What a beta-barrel surface asks of a nanobody

What does the binder have to cover here? The target is an outer membrane protein beta-barrel domain protein from Sporomusa, and the patch in question is a mixed one: a greasy, aromatic area on the strands, a neighboring strand edge with small and polar residues, and a rim rich in acids. The binder is a nanobody, which reaches this patch mainly through its three CDR loops. Every structure here is a computer model, and every binding outcome is a prediction scored from such models, not a measurement. Residues are numbered sequentially along each chain as shown, not by an antibody scheme.

Target sequence: MKKVILTTMLASLTLAGTAFASVPGIDTAAGQGEIGYSHYNLKSSVDVLGDMGKLKNNNFQAAYGLSDKLAITGDYLNSESQTFYSPAYGYFNDMNLNSTEIGLQYKLNKNVAVSVGNVKSELKASNDSVSTSEIFAGVAYKGAIADKVDSYASYIRSENVQDWKAGLTYGLASNITLDAGYRSFENDDLGIKAKGMGFGANYKF

Starting nanobody, the first parent sequence: EVQLVESGGGLVQTGDSLRLSCAASGSKKRIILWAWFRQAPGKQRELVARVFLAGSTYYADFAKVRFTISRDTAKQTVYLQMSSLRPEDTAVYYCAVVYRREEYWGQGTQVTVSS

Backbone model:
């Protein structure tokens, strides 16, 4: 089942051909929208419960420019479900980690923005789940390092969540960018860590 | 830091029932996992049962029929109801929790089942 779902998602992405991830918001103009998708392969764990190995994650990003300096942003990160065996605590069926960040971003200049928002983290097992919601503050950077190549980084922090990413984008077209980067998500309240590389793209409209 | 206080152990006869309790204090946030372990003389400590998240349970094979783990989140207490006790259930029973990236253990409570 999981292999079939992954194959279908990859085929669907190929057919859609339109959306990849970046750091949304910084270069989103007033009235402009951005959407993005990334595939991350994240080394994941719930601390003392053990290492869950690498989990495939779907990441969806969006932004909408409210003015020259303000944007609304969203980021959704969702892992594949996997049955996990803990030598200490037994089986945990259909474990899933996901996170939703919704924020308001303010551009300090063309390269740097700050943000505030809410981050919701959820840890699922079988038909059971728990979630947390916390207010975050954040900072994001994007800058040119070569023709059609930008570097980016972002960091958000709440009481228990640290979520940062860094990487490179390549301008495939004026409204399409490709993205490769590293992401590190942690929630201290739920004991979640998820870290690794991803690839995606962003589409402006 | 979480502190665990176990109670309910003792000497019982084969076929009796016994309820162990473990109360947690010092946690301001959710405890994501509560567990009972046991260690018989000369043996390694082994999982008896655990409850995860909002109520998902897992039991060791020896415990599936005769033991029930439950919790009262208002009292921050986990219970182990043991029924049809046998001499091989004689062990020190330990409570453990996972809270904010750390594992905490109680001191253990002795359960002795006589023939």
């Amino acid at each position: 089942m999981k292999k079939v779902i992954l194959t279908t998602m990859l085929a669907s992405l190929t057919l859609a051909g339109t959306a990849f991830a970046s750091v949304p918001g910084i270069d989103t103009a007033a009235g402009q929208g951005e959407i993005g998708y990334s595939h991350y392969n994240l080394k994941s764990s719930v601390d003392v419960l053990g290492d869950m190995g690498k989990l495939k994650n779907n990441n969806f990003q969006a932004a909408y420019g409210l003015s020259d300096k303000l944007a609304i942003t969203g980021d959704y990160l969702n892992s594949e479900s996997q049955t996990f065996y803990s030598p200490a605590y037994g089986y945990f069926n259909d474990m899933n980690l996901n996170s939703t960040e919704i924020g308001l971003q303010y551009k300090l200049n063309k390269n740097v923005a700050v943000s505030v928002g809410n981050v919701k983290s959820e840890l699922k097992a079988s038909n059971d789940s728990v979630s947390t919601s916390e207010i975050f503050a954040g900072v994001a950077y994007k800058g040119a390092i070569a023709d059609k190549v930008d570097s980016y980084a972002s960091y958000i922090r709440s009481e228990n969540v640290q979520d940062w990413k860094a990487g490179l984008t390549y301008g495939l077209a004026s409204n399409i960018t490709l993205d490769a980067g590293y992401r590190s998500f942690e929630n201290d309240d739920l004991g979640i860590k998820a870290k690794g590389m991803g690839f995606g793209a962003n589409y402006k409209f | 830091e979480v502190q665990l206080v176990e109670s309910g152990g003792g000497l019982v006869q084969t076929g009796d029932s016994l309820r162990l309790s473990c109360a947690a204090s010092g946690s301001k946030k959710r405890i994501i996992l509560w567990a009972w372990f046991r260690q018989a003389p000369g043996k390694q400590r082994e999982l008896v049962a655990r409850v995860f998240l909002a109520g998902s349970t897992y039991y060791a094979d020896f415990a599936k029929v005769r033991f029930t783990i439950s919790r009262d989140t208002a009292k921050q207490t986990v219970y182990l109801q043991m029924s049809s006790l046998r001499p091989e259930d004689t062990a020190v029973y330990y409570c453990a929790v996972v809270y904010r990236r750390e594992e905490y253990w109680g001191q253990g409570t002795q359960v002795t089942v006589s023939s």

How does the starting model sit? In the middle, the binder's Leu33, Arg50, Phe52 and Val98 meet the target's Leu49, Tyr89 and Phe92. To one side, the binder's Leu53 to Ser56 run along the target's Asp128 to Val130. On the rim, the binder's Lys29, Arg100 and Arg101 face the target's Asp47, Glu159, Glu186, Asp188 and Asp189. Each round changes one or more of these residues and compares the result with the current parent sequence.

Is this a worse binder after S56A/Y58D/R101H than the parent sequence is? Yes, it is predicted to bind worse, so the parent sequence stays. Ala56 keeps its place against the target's Asp128, but Asp58 loses most of what Tyr58 had against Gly90 and Tyr91. His101 still reaches Asp47 and Asp188, without the salt bridges of Arg101. Losing a positive charge beside acids probably hurts, though the three substitutions cannot be separated.

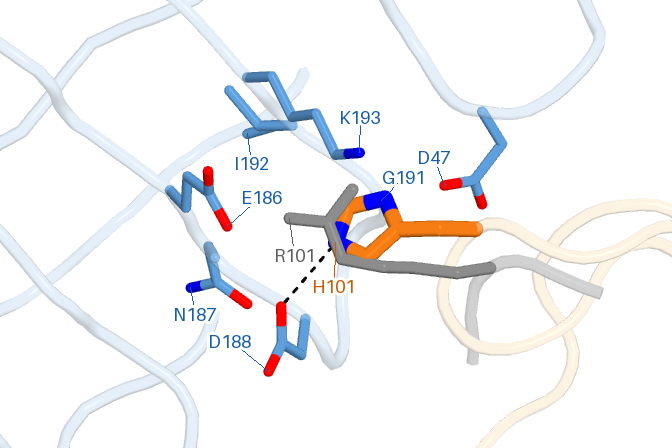
R101H in the binder (old side chain gray, new one orange), with the target's Asp47, Glu186, Asp188 and Lys193 among the residues in blue. Throughout, dashed lines are the polar contacts of just the one model drawn; some don't hold up in repeat predictions, and the text doesn't count them.

Does F52V reduce binding to the target? Yes, it is predicted to reduce it, and the parent sequence is kept. Phe52, in CDR2, lies against the target's Leu49, Phe92, Met95, Leu123 and Ala125. Val52 keeps only Phe92. The likely reason is size: a small side chain cannot cover the greasy area that an aromatic ring covers.

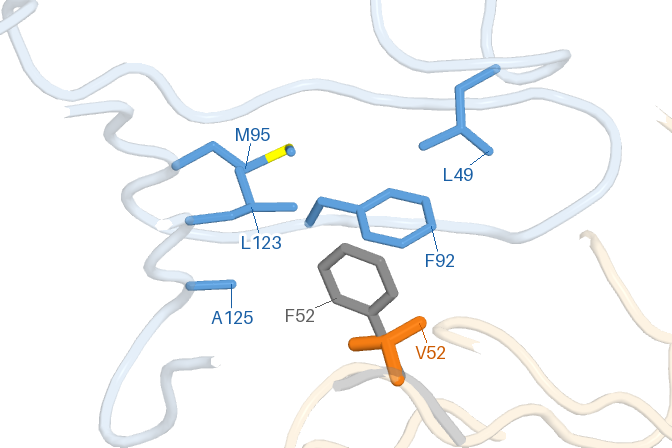
F52V in the binder, with the target's Leu49, Phe92, Met95, Leu123 and Ala125.

Is the R50I/G55L/V98F variant a weaker or stronger partner for the target? Weaker, it appears from the prediction, and none of it is carried forward. Arg50 hydrogen-bonds to the backbone of the target's Tyr89 and Tyr91; Ile50 still touches Tyr89 and Phe92 but cannot make those bonds. Leu55 gains packing on Asp128, while Phe98 loses Tyr89. The missing hydrogen bonds may matter, but this round alone cannot say which substitution does the harm.

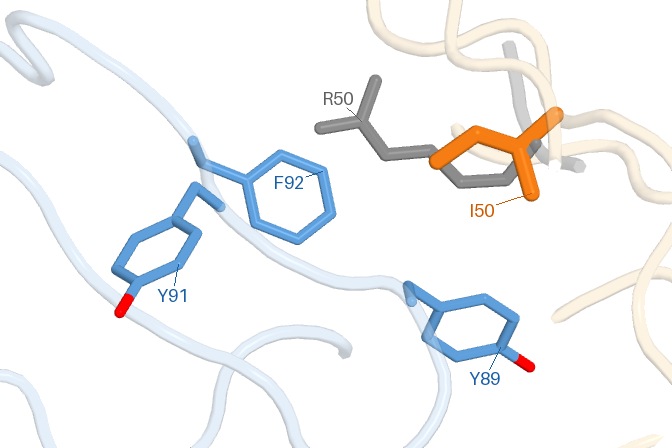
R50I in the binder, from the triple substitution, with the target's Tyr89, Tyr91 and Phe92.

Should F52Y go into the affinity-maturation round? Optional; predicted binding seems unaffected, and the parent sequence stays. Tyr52 holds on to the target's Phe92 and adds Val48, while giving up Leu49, Met95, Leu123 and Ala125. Why might this be tolerated? Tyrosine keeps an aromatic ring over Phe92, which may make up for the packing lost around it.

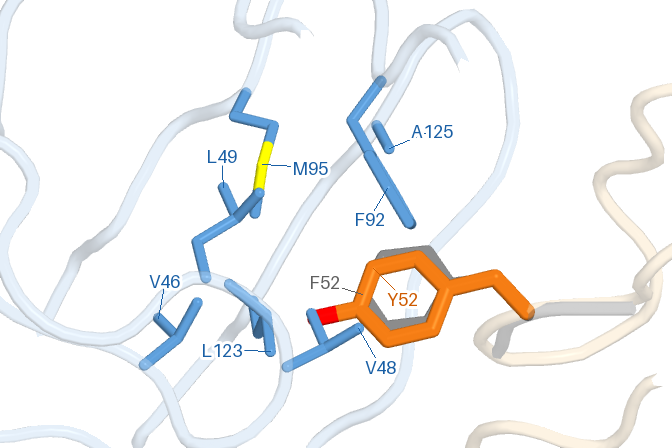
F52Y in the binder, with the target's Val48, Leu49, Phe92, Met95 and Leu123 among the residues shown.

Would you be able to tell me whether L53D damages the interface between this binder and the target? No, binding likely holds, according to the prediction, and the parent sequence is unchanged. Leu53 lies along the target's Leu123 to Ala125 and Asp128 to Val130, whereas Asp53 touches only Val130. An acid near Asp128 sounds unwelcome, yet no penalty shows. Perhaps the neighboring Phe52 compensates, since it shifts onto Asp128, Ser129 and Val130.

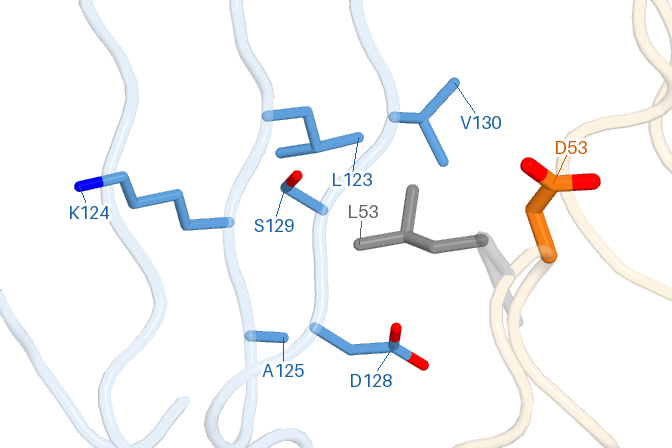
L53D in the binder, with the target's Leu123, Lys124, Ala125, Asp128, Ser129 and Val130.

Is this a worse binder after R50L/A54V/S56K than the parent sequence is? Yes, far worse by prediction, and the parent sequence stands. The model no longer settles on a trustworthy interface, so there are no new contacts to read. What was at stake is clearer: Arg50's hydrogen bonds to the backbone of Tyr89 and Tyr91, and the binder's own backbone bonds from Ala54 and Ser56 to Asp128. Leucine cannot replace the arginine's bonds, but the blame remains shared.

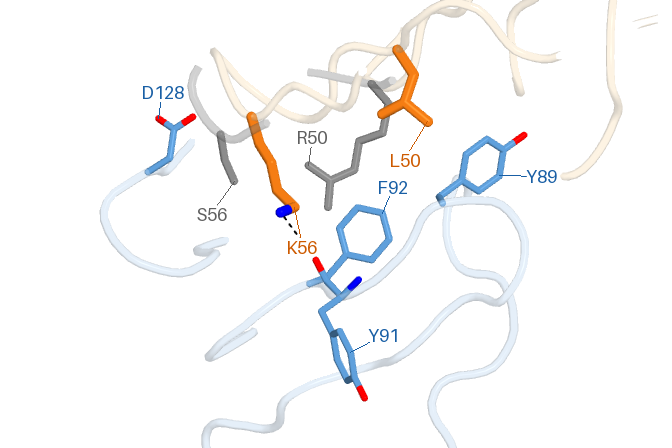
R50L and S56K in the binder, with the target's Tyr89, Tyr91, Phe92 and Asp128.

Does A35T/R50P/L53F reduce binding to the target? Yes, and the predicted drop is large, so nothing is carried forward. Again the modelled interface is too uncertain to interpret. Ala35 and Arg50 both sit by the target's Tyr89 in the parent sequence, and proline, like leucine, lacks the polar group that serves Arg50 there. That may contribute, but Thr35 and Phe53 are not tested apart from it.

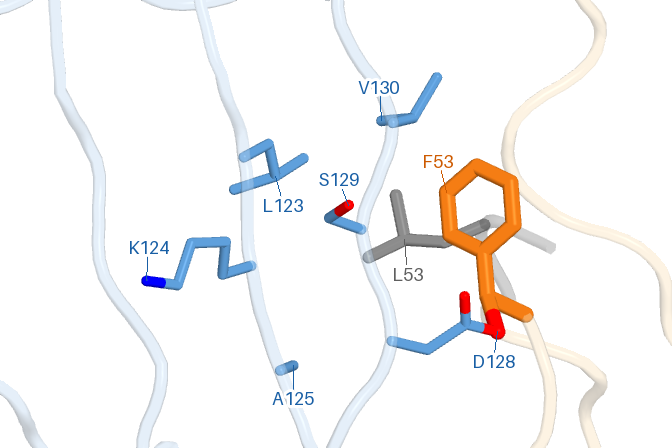
L53F in the binder, from the triple substitution, with the target's Leu123, Lys124, Ala125, Asp128, Ser129 and Val130.

Is the R50I variant a weaker or stronger partner for the target? Weaker, it appears from the prediction, and the parent sequence remains. Here the substitution stands alone. Ile50 packs on the target's Tyr89 but loses Phe92 and the hydrogen bonds to the backbone of Tyr89 and Tyr91. The inference is now firmer: a purely greasy side chain leaves polar strand backbone without its partner.

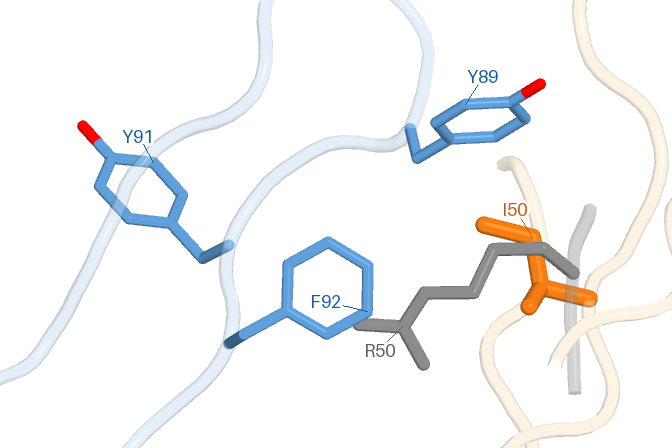
R50I in the binder as a single substitution, with the target's Tyr89, Tyr91 and Phe92.

Should R30M/L53R/Y58T go into the affinity-maturation round? No; it seems to undermine predicted binding, and the parent sequence stays. Met30 keeps Val130 but loses the hydrogen bond to the backbone of Ser131. Arg53 also keeps only Val130, and Thr58 hardly reaches Tyr91. Threonine is smaller than tyrosine and has no ring, so lost cover at position 58 is one plausible cause among three.

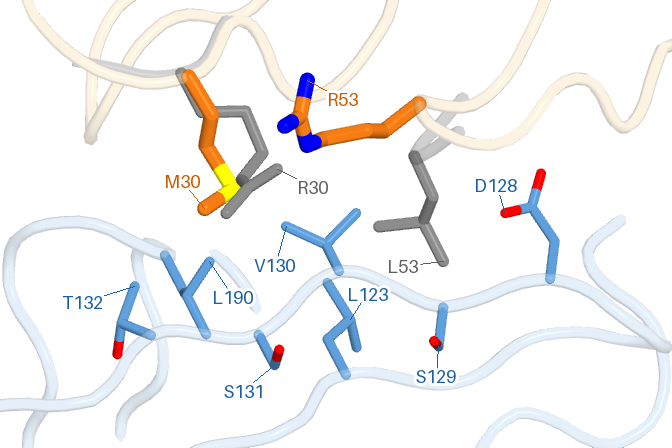
R30M and L53R in the binder, with the target's Asp128, Val130, Ser131 and Leu190 among the residues shown.

Would you be able to tell me whether F52L damages the interface between this binder and the target? Yes, binding likely suffers, the prediction says, and the parent sequence is kept. Leu52 retains the target's Phe92 but loses Leu49, Met95, Leu123 and Ala125, and the neighboring Leu53 loses Leu123 to Ala125 as well. Leucine is greasy enough, so what is missing is probably the aromatic ring, which valine lacks and tyrosine keeps.

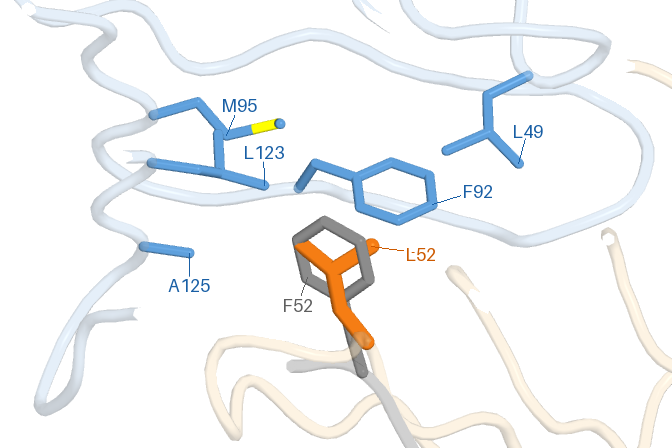
F52L in the binder, with the target's Leu49, Phe92, Met95, Leu123 and Ala125.

Is this a worse binder after L33D/L53K/R101Q than the parent sequence is? Yes, far worse by prediction, and the parent sequence is untouched. No reliable interface emerges from the model. Leu33 had been resting on the target's Leu49, Tyr89 and Phe92, a poor place for a charged aspartate, and Gln101 cannot form the salt bridges that Arg101 makes with Asp47, Glu186 and Asp188. Either could be costly; the round does not tell them apart.

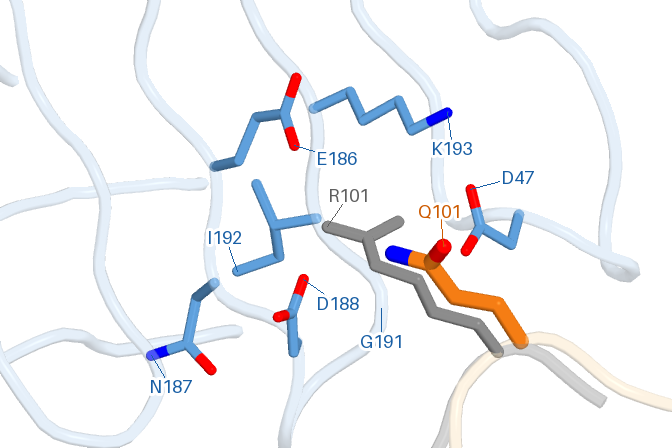
R101Q in the binder, laid onto the parent's modelled position, with the target's Asp47, Glu186, Asp188 and Lys193 among the residues shown.

Does L53K reduce binding to the target? No, predicted binding holds, and the parent sequence stays as it is. Like Asp53, Lys53 touches only Val130 of the target residues that Leu53 covers. The two carry opposite charges and fare alike, so charge at this position does not seem to decide the outcome.

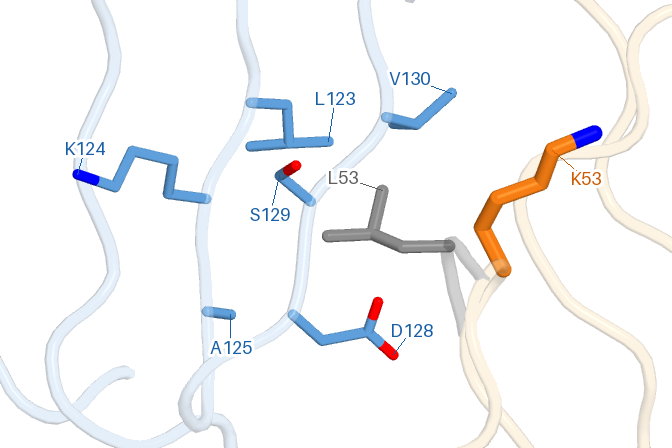
L53K in the binder, with the target's Leu123, Lys124, Ala125, Asp128, Ser129 and Val130.

Is the L53Y variant a weaker or stronger partner for the target? Stronger, it appears from the prediction, and Tyr53 joins the parent sequence. Its own listed packing shrinks to Val130, yet Phe52 now reaches Asp128 and Ser56 hydrogen-bonds to Asp128. Tyrosine is both aromatic and polar, which may suit this mixed strand edge, but the contacts alone do not fully explain the gain.

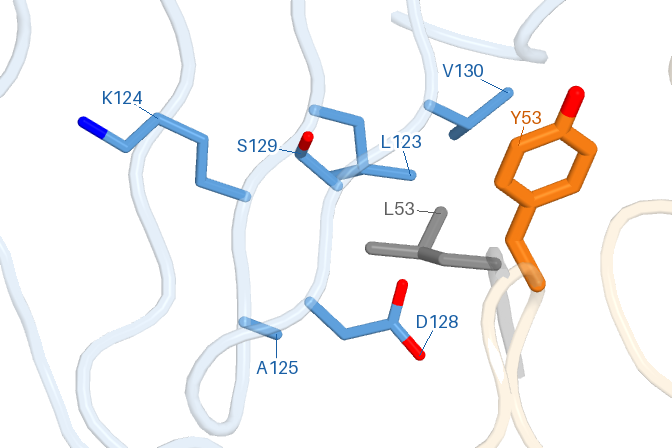
L53Y in the binder, with the target's Leu123, Lys124, Ala125, Asp128, Ser129 and Val130.

Should R30N/G55S/S56N go into the affinity-maturation round? Yes; it seems to boost predicted binding, and all three enter the parent sequence. Asn30 gives up a salt bridge with the target's Asp189 but hydrogen-bonds to the backbone of Ser131. Ser55 adds a side-chain hydrogen bond to Asp128, and Asn56 exchanges its Asp128 contacts for a hydrogen bond to the backbone of Ala125. Small polar side chains may suit this edge, though no single one earns the credit.

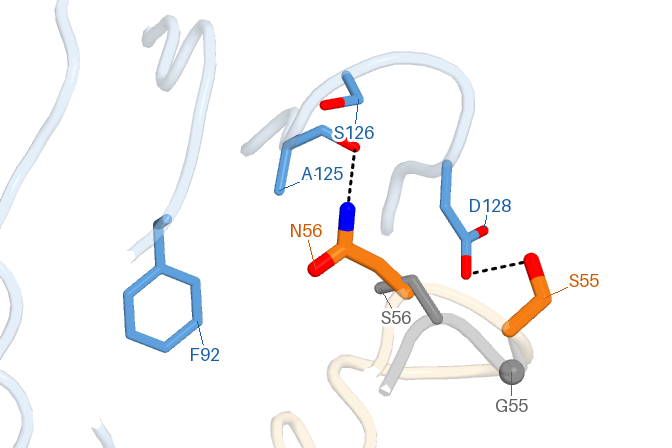
G55S and S56N in the binder, with the target's Phe92, Ala125, Ser126 and Asp128.

Would you be able to tell me whether V98I damages the interface between this binder and the target? No, binding likely holds, by prediction, and Val98 stays in the parent sequence. Ile98, in CDR3, keeps the target's Val48 and Tyr89 and adds Leu49. The two side chains are similar in size and greasiness, which probably explains why so little changes.

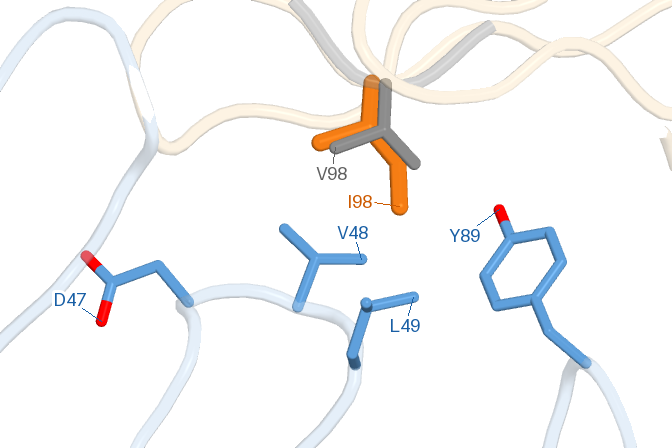
V98I in the binder, with the target's Asp47, Val48, Leu49 and Tyr89.

Is this a worse binder after V98F/R101F/E102G than the parent sequence is? Yes, far worse by prediction, and the parent sequence holds its place. Phe98 loses the target's Tyr89. Phe101 gives up the salt bridges to Asp47, Glu186 and Asp188 and merely grazes Asn160 and Asp188. Position 102 hardly meets the target either way. An uncharged ring among acids is a likely problem, but the substitutions came together.

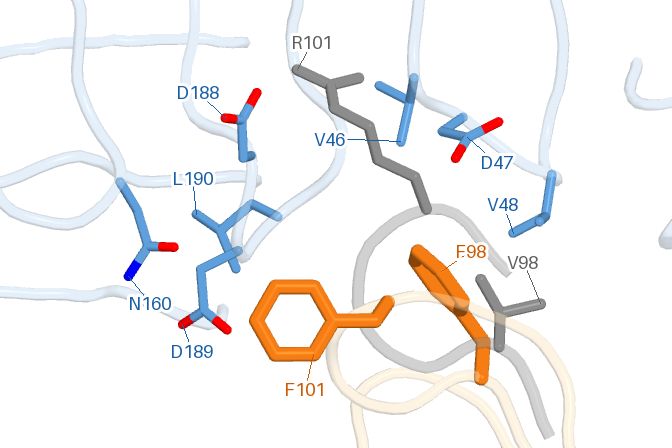
V98F and R101F in the binder, with the target's Asp47, Val48, Asn160, Asp188 and Asp189 among the residues shown.

Does N30V reduce binding to the target? No, predicted binding holds, and Asn30 remains in the parent sequence. Val30 still packs on Val130 but loses the hydrogen bond to the backbone of Ser131, while Phe52 picks up Val130. That extra greasy packing may offset the lost bond, so asparagine's bond does not look essential here.

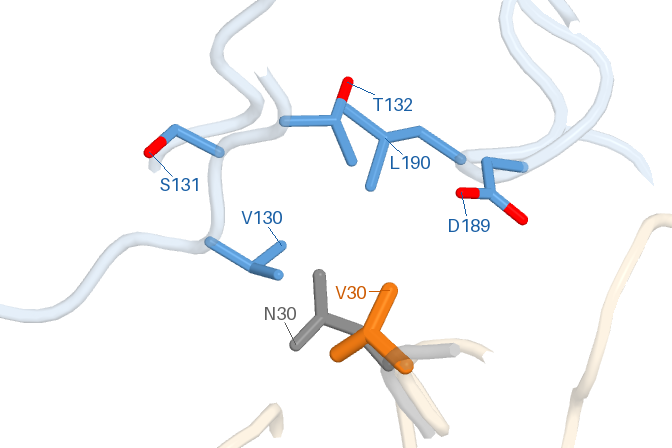
N30V in the binder, with the target's Val130, Ser131, Thr132, Asp189 and Leu190.

So where does the parent sequence end up? The overall best design carries R30N, L53Y, G55S and S56N, and is predicted to bind better than the starting nanobody.

Final sequence: EVQLVESGGGLVQTGDSLRLSCAASGSKKNIILWAWFRQAPGKQRELVARVFYASNTYYADFAKVRFTISRDTAKQTVYLQMSSLRPEDTAVYYCAVVYRREEYWGQGTQVTVSS

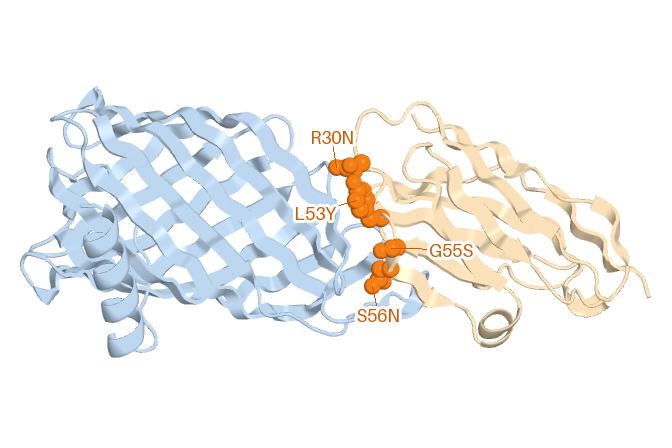
The whole final complex, with the target pale blue, the binder pale orange, and the side chains that differ from the start as orange spheres.

What, then, does this target want from a binder? The predictions favor an aromatic side chain at position 52, over the target's Phe92: phenylalanine and tyrosine hold, while valine and leucine lose ground. They favor arginine at position 50, where its side chain hydrogen-bonds to the strand backbone at Tyr89 and Tyr91; isoleucine alone is worse, and leucine and proline appear only in losing combinations.

Position 53 is forgiving. Leucine, aspartate and lysine score about alike, and tyrosine is the one predicted to improve on leucine. Along Asp128, serine at 55 and asparagine at 56 belong to a favorable trio, but their separate shares are unknown. Position 30 accepts asparagine or valine equally well in the final setting.

Position 98 suits a compact greasy residue, valine or isoleucine; phenylalanine appears only in losing company. At position 101, keeping arginine among the target's acids looks prudent, since histidine, glutamine and phenylalanine all come with losses, though never alone. The same caution covers Tyr58, whose replacements by aspartate and threonine both sit in weaker combinations, and Leu33, where a charge against the greasy center is best avoided. What the predictions favor, in short, is an aromatic and an arginine at the center, positive charge toward the acidic rim, and modest polar side chains along the edge.